Researcher: An arginine stands out on this site, a positive charge among acidic side chains and small hydrophobic patches. The target is a molybdopterin biosynthesis enzyme from Halobacteriales, possibly one domain of it, and the binder is an 80-residue minibinder.

Target: MSDHREHGESGHGEHGHHDHSHDDHDHHHHGTDETLDVAVLTISSSRSSDEDESGPVASRAIEDAGHRVAVTDVVADDEAAIRERVETLAGERADGETVDVIVTTGGTGLTPDDVTVEAIRPLLDPEIPGVGEYFRRLSHEQVGTAAMLTRATAGIVGETAVYAFPGSPDAIALGVESVLLPEVGHVVGLARR

Starting binder: SRAERIAKRIMIMKAVLEVYGEKIGDDSYEKLKKAIKDYKEGKLTPEELVEEVKKIMEKLKKSKNKYAKKFVKAFEKVLR

A model of the two together, with the target as the first chain:
Amino acid sequence: MSDHREHGESGHGEHGHHDHSHDDHDHHHHGTDETLDVAVLTISSSRSSDEDESGPVASRAIEDAGHRVAVTDVVADDEAAIRERVETLAGERADGETVDVIVTTGGTGLTPDDVTVEAIRPLLDPEIPGVGEYFRRLSHEQVGTAAMLTRATAGIVGETAVYAFPGSPDAIALGVESVLLPEVGHVVGLARR
Amino acid sequence: SRAERIAKRIMIMKAVLEVYGEKIGDDSYEKLKKAIKDYKEGKLTPEELVEEVKKIMEKLKKSKNKYAKKFVKAFEKVLR
């Protein structure tokens, strides 16, 4: 007989803090511990899937954390193509697969071909400005003031959390390991409410 | 300590090192995976993790393989 105990609040049950009802603590406990379905989209016109190093880095980090990479794809640096793929995976278009999380890598810089932010930002309701802020703070420790040159961002599309990070393997590893993964269960839990 | 900082940075960058290690096609990938697993399980100290990854890097410095060069470059950034 397996011993299945649901995790309660660490250190106390559902009747939480002393000055407020336990309802304030429900937000801390409505995050999800489940295995999440994740789509990993590499944004590049110059690389085939065989040449893509950043998608595999993201996928490995996500799988090592216990989540499922349900979709991998390489999408051209085309605003309409990126937007359509994100809308489909977030359940905002006709029938198709949906996921809990979309991670994009690439297209967050300042060149004319960097169109990922333009594609996804209009879809975000809400945007999560803290993700980009925190990413750039951590990136500064690796690359100095060059951290200012990325427009990394995140937000909610429908019930799906969407994260857009730069395209280098180092940047996607930092973004996924240090920014996305620590809070993704909470973000998805909140997105579903 | 410095070893604790480097170990933390290895854990942030482990997917990068593993992807490059796997693409090299020698035993670097399996050695790296074992070191990371042992560290997560408390079988290695931060100092021991750093030394295991350095051994892999030092072997790979002698290689002309494209991904060995990328592994070395990535880990050199971690060591700073």
């Amino acid at each position: 007989m397996s011993d299945h105990r649901e995790h309660g609040e660490s250190g106390h049950g559902e009747h939480g803090h002393h000055d407020h009802s336990h309802d304030d603590h429900d937000h801390h406990h409505h995050g999800t511990d489940e295995t999440l379905d994740v789509a990993v989209l590499t944004i590049s016109s110059s690389r085939s899937s065989d040449e893509d190093e950043s998608g595999p880095v993201a996928s490995r980090a996500i799988e090592d954390a216990g989540h499922r990479v349900a979709v991998t794809d390489v999408v051209a640096d085309d605003e309409a193509a990126i937007r359509e793929r994100v809308e489909t995976l977030a359940g905002e278009r006709a029938d198709g697969e949906t996921v809990d999380v979309i991670v994009t890598t690439g297209g967050t810089g300042l060149t004319p071909d960097d169109v990922t932010v333009e594609a996804i930002r209009p879809l975000l309701d809400p945007e999560i400005p803290g993700v980009g802020e925190y990413f750039r703070r951590l990136s500064h420790e690796q690359v100095g003031t060059a951290a200012m040159l990325t427009r990394a961002t995140a937000g909610i599309v429908g019930e799906t959390a969407v994260y857009a990070f730069p395209g280098s393997p180092d940047a996607i590893a930092l973004g996924v390991e240090s920014v996305l993964l620590p809070e993704v269960g909470h973000v998805v839990g909140l997105a579903r409410r | 300590s410095r070893a604790e900082r480097i170990a933390k940075r290895i854990m942030i960058m482990k997917a990068v090192l593993e992807v490059y290690g796997e693409k090299i096609g020698d035993d670097s990938y399996e050695k790296l995976k074992k070191a990371i697993k042992d560290y997560k399980e408390g079988k290695l100290t931060p100092e021991e993790l750093v030394e295991e990854v350095k051994k892999i890097m030092e072997k790979l410095k002698k290689s002309k393989n494209k991904y060995a060069k990328k592994f070395v470059k990535a880990f050199e950034k971690v060591l700073r």

Modeller: Every structure and outcome here is computed, and none is confirmed by experiment. That arginine is the target's Arg60. The binder's first helix lies across the site, with Glu18 and Glu22 pairing with Arg60, and Ala15, Val16 and Val19 covering the target's Val57.

Researcher: What is the expected effect of M11Y/V19A?

Modeller: It is expected to diminish binding greatly, and no reliable pose emerges. The binder's Met11 only grazes the target's Glu177, while Val19 rests on Pro56 and Val57. Alanine may leave that patch uncovered, though the bulky tyrosine could also contribute.

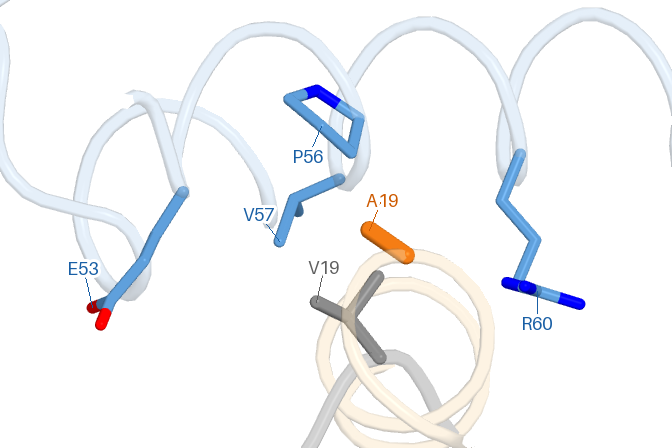
V19A overlaid on the earlier pose near Pro56 and Val57, with the old side chain gray, the new orange and target residues blue. Throughout, dashed lines are the polar contacts of just the one model drawn; the text goes by what most predictions agree on, which may be fewer bonds.

Researcher: Is I12T/M13Q/T45S predicted to bind more strongly?

Modeller: Yes, and it becomes the best design so far. The binder's Thr12 keeps isoleucine's contact with the target's Leu174. Met13 lay against the target's Asp170 and Ala173; glutamine stays on Asp170 and hydrogen-bonds to its backbone, which methionine's side chain cannot do. Binder loop position 45 makes no lasting contact, and Tyr20 now packs against the target's Glu53. The new bond is a plausible cause, but no change is isolated.

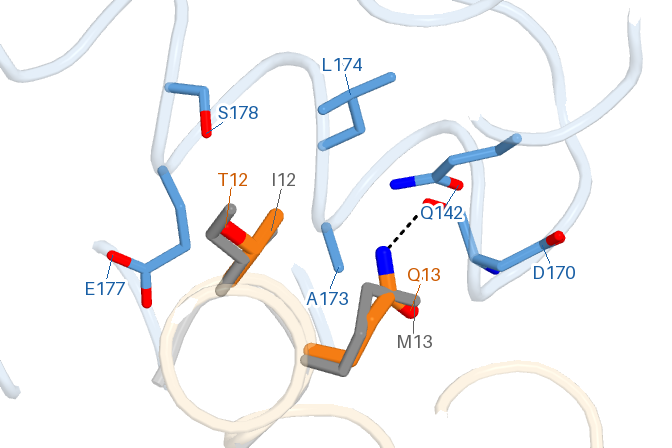
I12T and M13Q beside the target's Asp170, Ala173 and Leu174.

Researcher: How does Y67N/K77E fare against that design?

Modeller: It fares far worse in the prediction, with no dependable pose. The binder's Tyr67 and Lys77, on helix 4, only brush the target's Glu53 and Asp170 respectively. Glutamate may be repelled by Asp170, and losing the aromatic ring may unsettle the binder's fold.

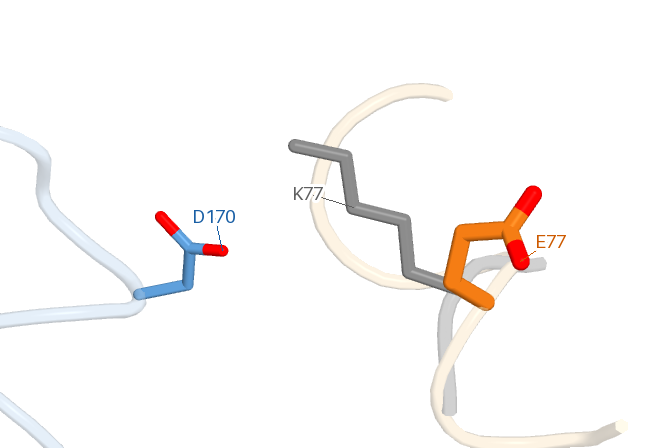
K77E overlaid on the earlier pose near the target's Asp170.

Researcher: What should R9A/E18K/Y67F do?

Modeller: It is expected to weaken binding sharply, leaving the placement uncertain. The binder's Arg9 has no lasting contact and Tyr67 very little, but Glu18 lies against the target's Arg60. Lysine there would face another positive charge, which may outweigh any attraction to the target's nearby Asp64.

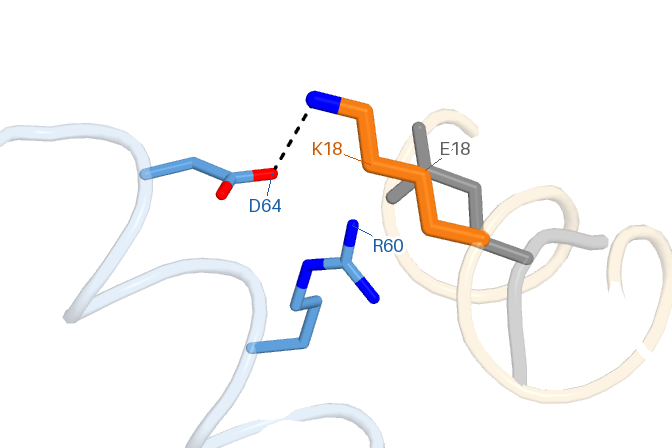
E18K near the target's Arg60 and Asp64.

Researcher: Does T12L/V16F come out stronger?

Modeller: No, it is predicted to bind far more weakly, without a trustworthy pose. The binder's Thr12 sits on the target's Leu174, and Val16 fits against Val57 and Pro169. Both replacements are larger, and phenylalanine especially may hold the helix off the surface.

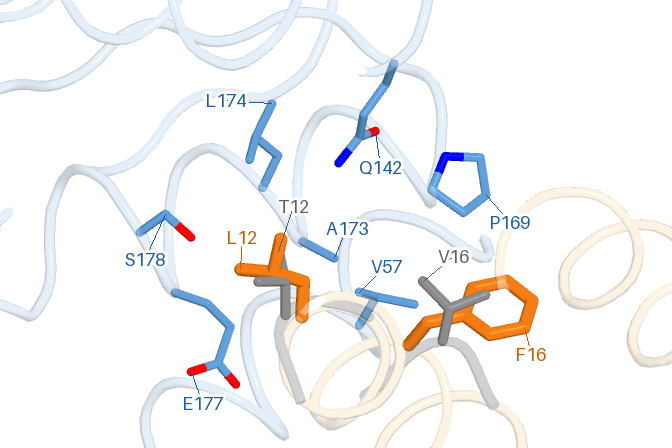
T12L and V16F overlaid on the earlier pose near the target's Val57, Pro169 and Leu174.

Researcher: How does M11N/T12Y/Y20F compare?

Modeller: It fares far worse, and the prediction finds no convincing arrangement. Met11 is peripheral, but tyrosine at binder position 12 may crowd the target's Leu174. Phenylalanine at 20 also lacks the hydroxyl that lets tyrosine hydrogen-bond to the target's Glu53.

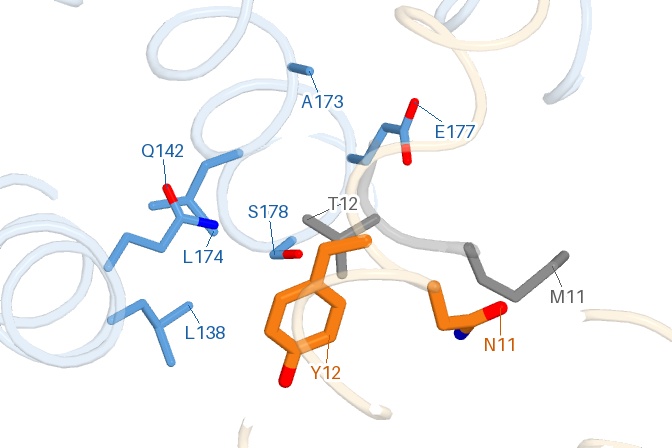
T12Y and M11N near the target's Leu174, Glu177 and Ser178.

Researcher: What do you expect from Y29L/M57R?

Modeller: It is expected to enhance binding, so both changes carry forward. Tyr29, on binder helix 2, packs against and hydrogen-bonds to the target's Arg60, whereas leucine hardly reaches it. Binder position 57, on helix 3, makes no lasting contact with either side chain. The contacts don't explain this gain.

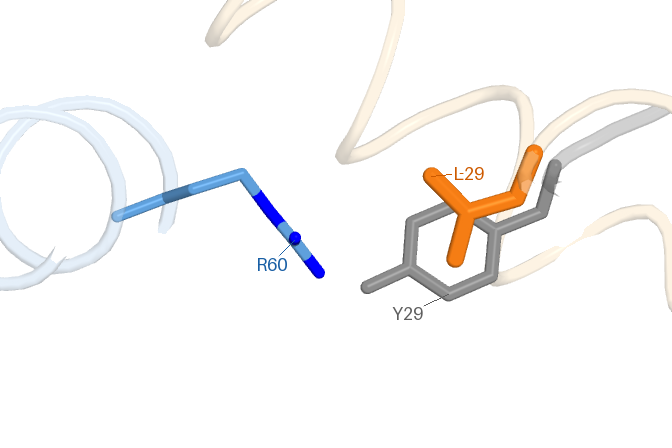
Y29L beside the target's Arg60.

Researcher: Is E4K/G21L predicted to bind more tightly?

Modeller: No, it appears comparable, and neither change is kept. Both positions are on the binder's first helix, and neither engages the target before or after.

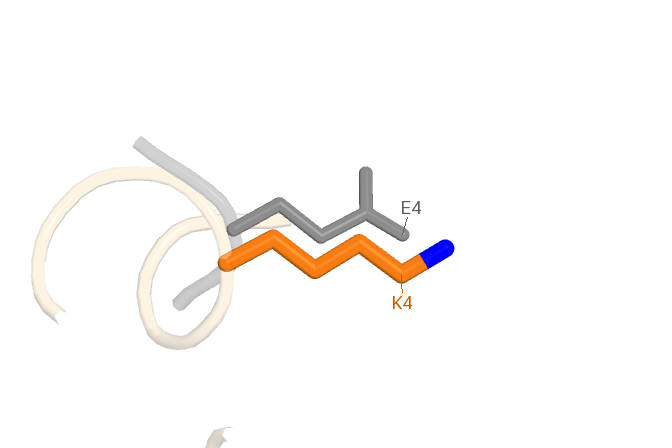
E4K, with no target residue close enough to draw.

Researcher: How does T12S/K14R fare?

Modeller: Far worse, by the prediction. In the best design so far, Thr12 packs against the target's Leu174 and hydrogen-bonds to Ser178. Serine, lacking the methyl group, only skims that region. Arginine at 14 retains lysine's salt bridge to the target's Glu177 and adds one to Asp64, but the binder's Tyr20 loses its packing against Glu53. A looser fit at 12 may be responsible.

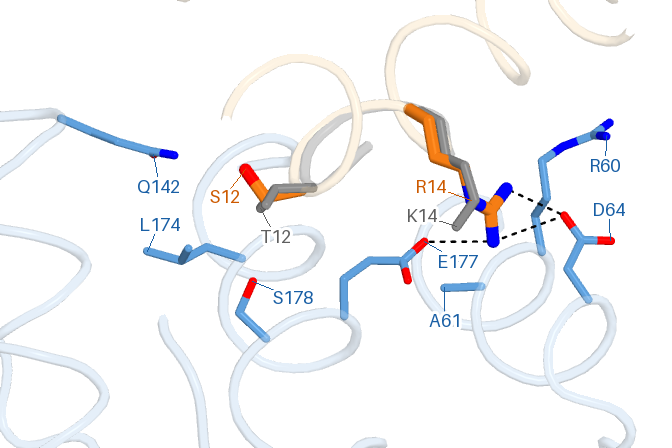
T12S and K14R near the target's Asp64, Leu174, Glu177 and Ser178.

Researcher: What is the expected effect of G21L/I24A?

Modeller: It is expected to enhance binding and becomes the best design so far. Neither position engages the target, before or after, but the binder's Lys23 now settles against the target's Glu53. The effect may be indirect, through how the helix sits. G21L brought no gain alongside E4K, which hints at Ala24 or the pairing.

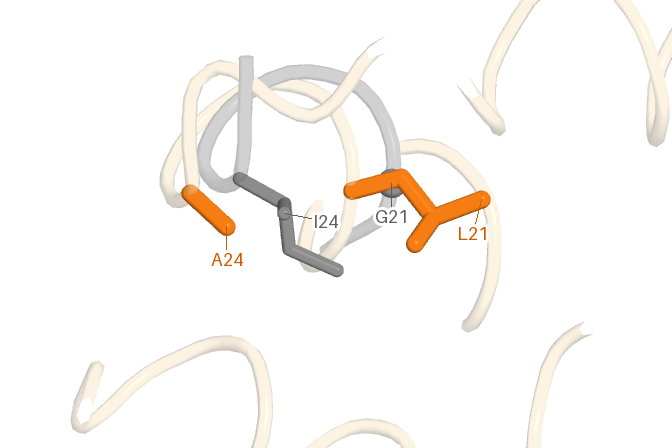
G21L and I24A, with no target residue close enough to draw.

Researcher: Does K14R/K33S bind more strongly in the prediction?

Modeller: No, its predicted binding is similar, so the design stays as it is. Arginine at binder position 14 makes the same salt bridge to the target's Glu177 as lysine. Serine at 33, on helix 2, removes a positive charge near the target's Arg60, with no evident net benefit.

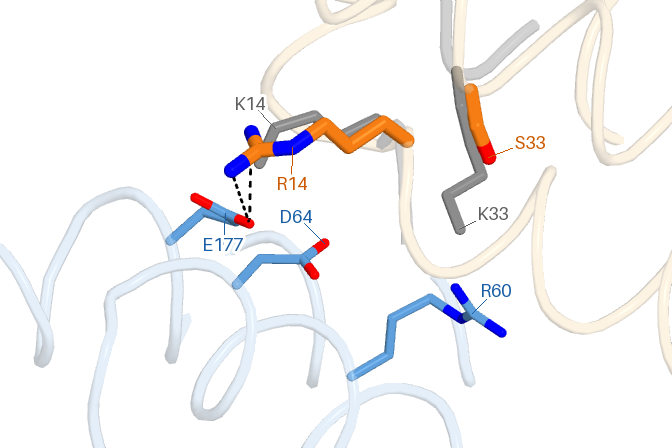
K14R and K33S near the target's Arg60, Asp64 and Glu177.

Researcher: And how does Q13L/K14R compare?

Modeller: It is predicted to fare worse. Leucine still touches the target's Asp170 but cannot make glutamine's backbone hydrogen bond. The binder's Arg14 bridges to Asp64 and Glu177, and its Lys23 gains hydrogen bonds to the target backbone at Asp50 and Asp52, yet these do not compensate. Since K14R was tolerated alongside K33S, losing Gln13 is the likelier cause.

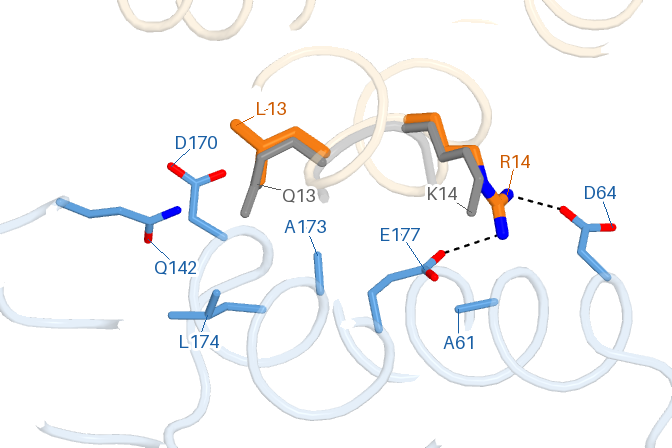
Q13L and K14R near the target's Asp64, Asp170 and Glu177.

Researcher: What should E22K/K23A/K33L do?

Modeller: It is expected to diminish binding greatly. Lysine at binder position 22 turns a salt bridge with the target's Arg60 into a meeting of like charges, and Glu18 stops packing there. Ala23 gives up lysine's contact with the target's Glu53. Leu33 takes a positive charge away from Arg60, but the charge reversal probably dominates.

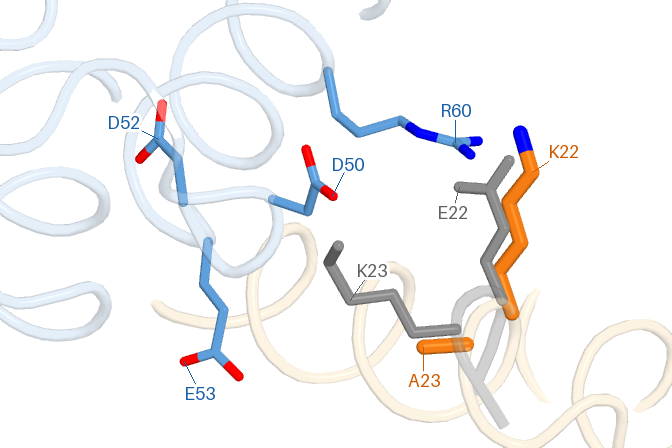
K23A and E22K near the target's Glu53 and Arg60.

Researcher: Is V19I/Y20R predicted to bind more strongly?

Modeller: No, it appears to bind more weakly. Isoleucine covers the target's Pro56, Val57 and Arg60, as valine does. Arginine trades Tyr20's hydrogen bond and packing against the target's Glu53 for a salt bridge. The binder's Ala15, Glu18 and Lys23 also lose packing, against Ala61, Arg60 and Glu53 respectively, suggesting that the larger side chains shift the helix.

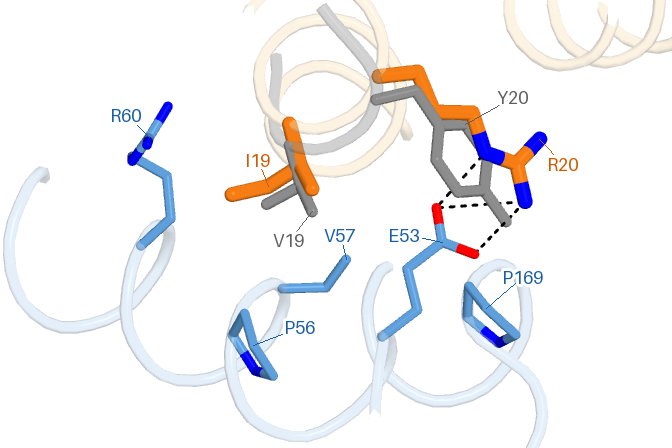
V19I and Y20R near the target's Glu53, Pro56, Val57 and Arg60.

Researcher: How does Y20H/K70F fare?

Modeller: It fares far worse in the prediction. The shorter histidine loses Tyr20's hold on the target's Glu53. Phenylalanine, on binder helix 4, cannot replace Lys70's salt bridge and scarcely meets that glutamate. The binder's Lys23 lets go too, leaving Glu53 largely unpartnered, which probably explains the drop.

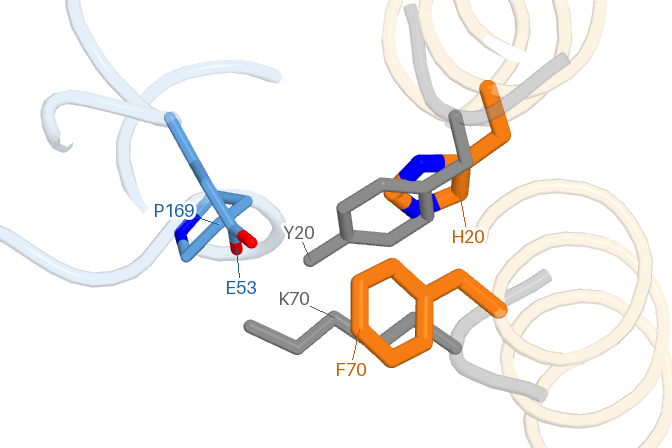
K70F and Y20H near the target's Glu53 and Pro169.

Researcher: What is the expected effect of E18D/Y20P?

Modeller: It is expected to diminish binding severely, with no reliable pose. Aspartate keeps Glu18's charge but has less reach toward the target's Arg60. Proline removes the tyrosine that meets the target's Glu53 and tends to disrupt helices, so it may distort the main binding surface.

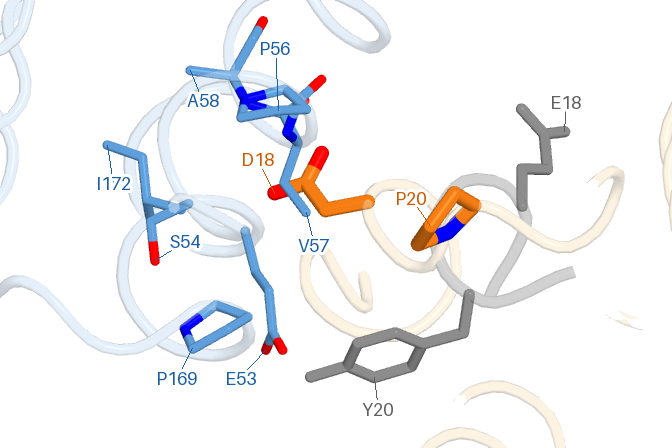
E18D and Y20P overlaid on the earlier pose near the target's Glu53, Pro56 and Val57.

Researcher: Which design is best overall?

Modeller: The one carrying I12T/M13Q/G21L/I24A/Y29L/T45S/M57R. Its interface is modelled with confidence, and its predicted binding is far better than the starting binder's.

Final binder: SRAERIAKRIMTQKAVLEVYLEKAGDDSLEKLKKAIKDYKEGKLSPEELVEEVKKIREKLKKSKNKYAKKFVKAFEKVLR

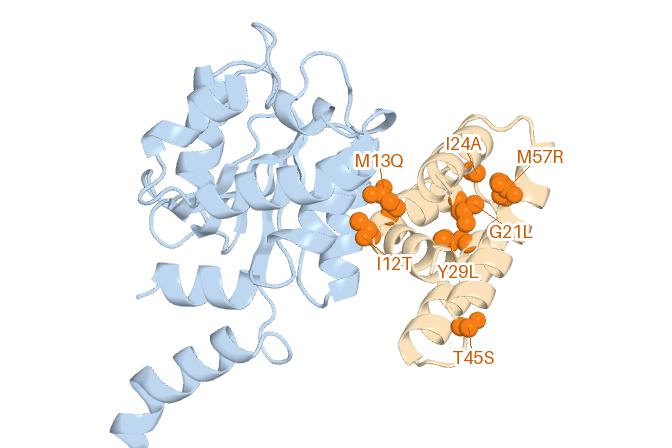
The final complex, with the target pale blue, the binder pale orange and side chains that differ from the start as orange spheres.

Researcher: What does this target want from a binder?

Modeller: The predictions favor a helix with compact side chains at its centre: Ala15, Val16 and Val19 over the patch around the target's Val57, and Thr12 against Leu174. Around these they favor matched polar partners: Gln13 for the backbone of the target's Asp170, lysine or possibly arginine at 14 for Glu177, Glu18 and Glu22 for Arg60, and Tyr20, Lys23 and Lys70 for Glu53.

They disfavor positive charges at binder positions 18 and 22, bulk at 12 and 16, trimming 12 or 19, and replacing Tyr20. Because the changes come in groups, these individual preferences remain inferences. Positions outside the interface also deserve attention, and an extra salt bridge does not guarantee better predicted binding.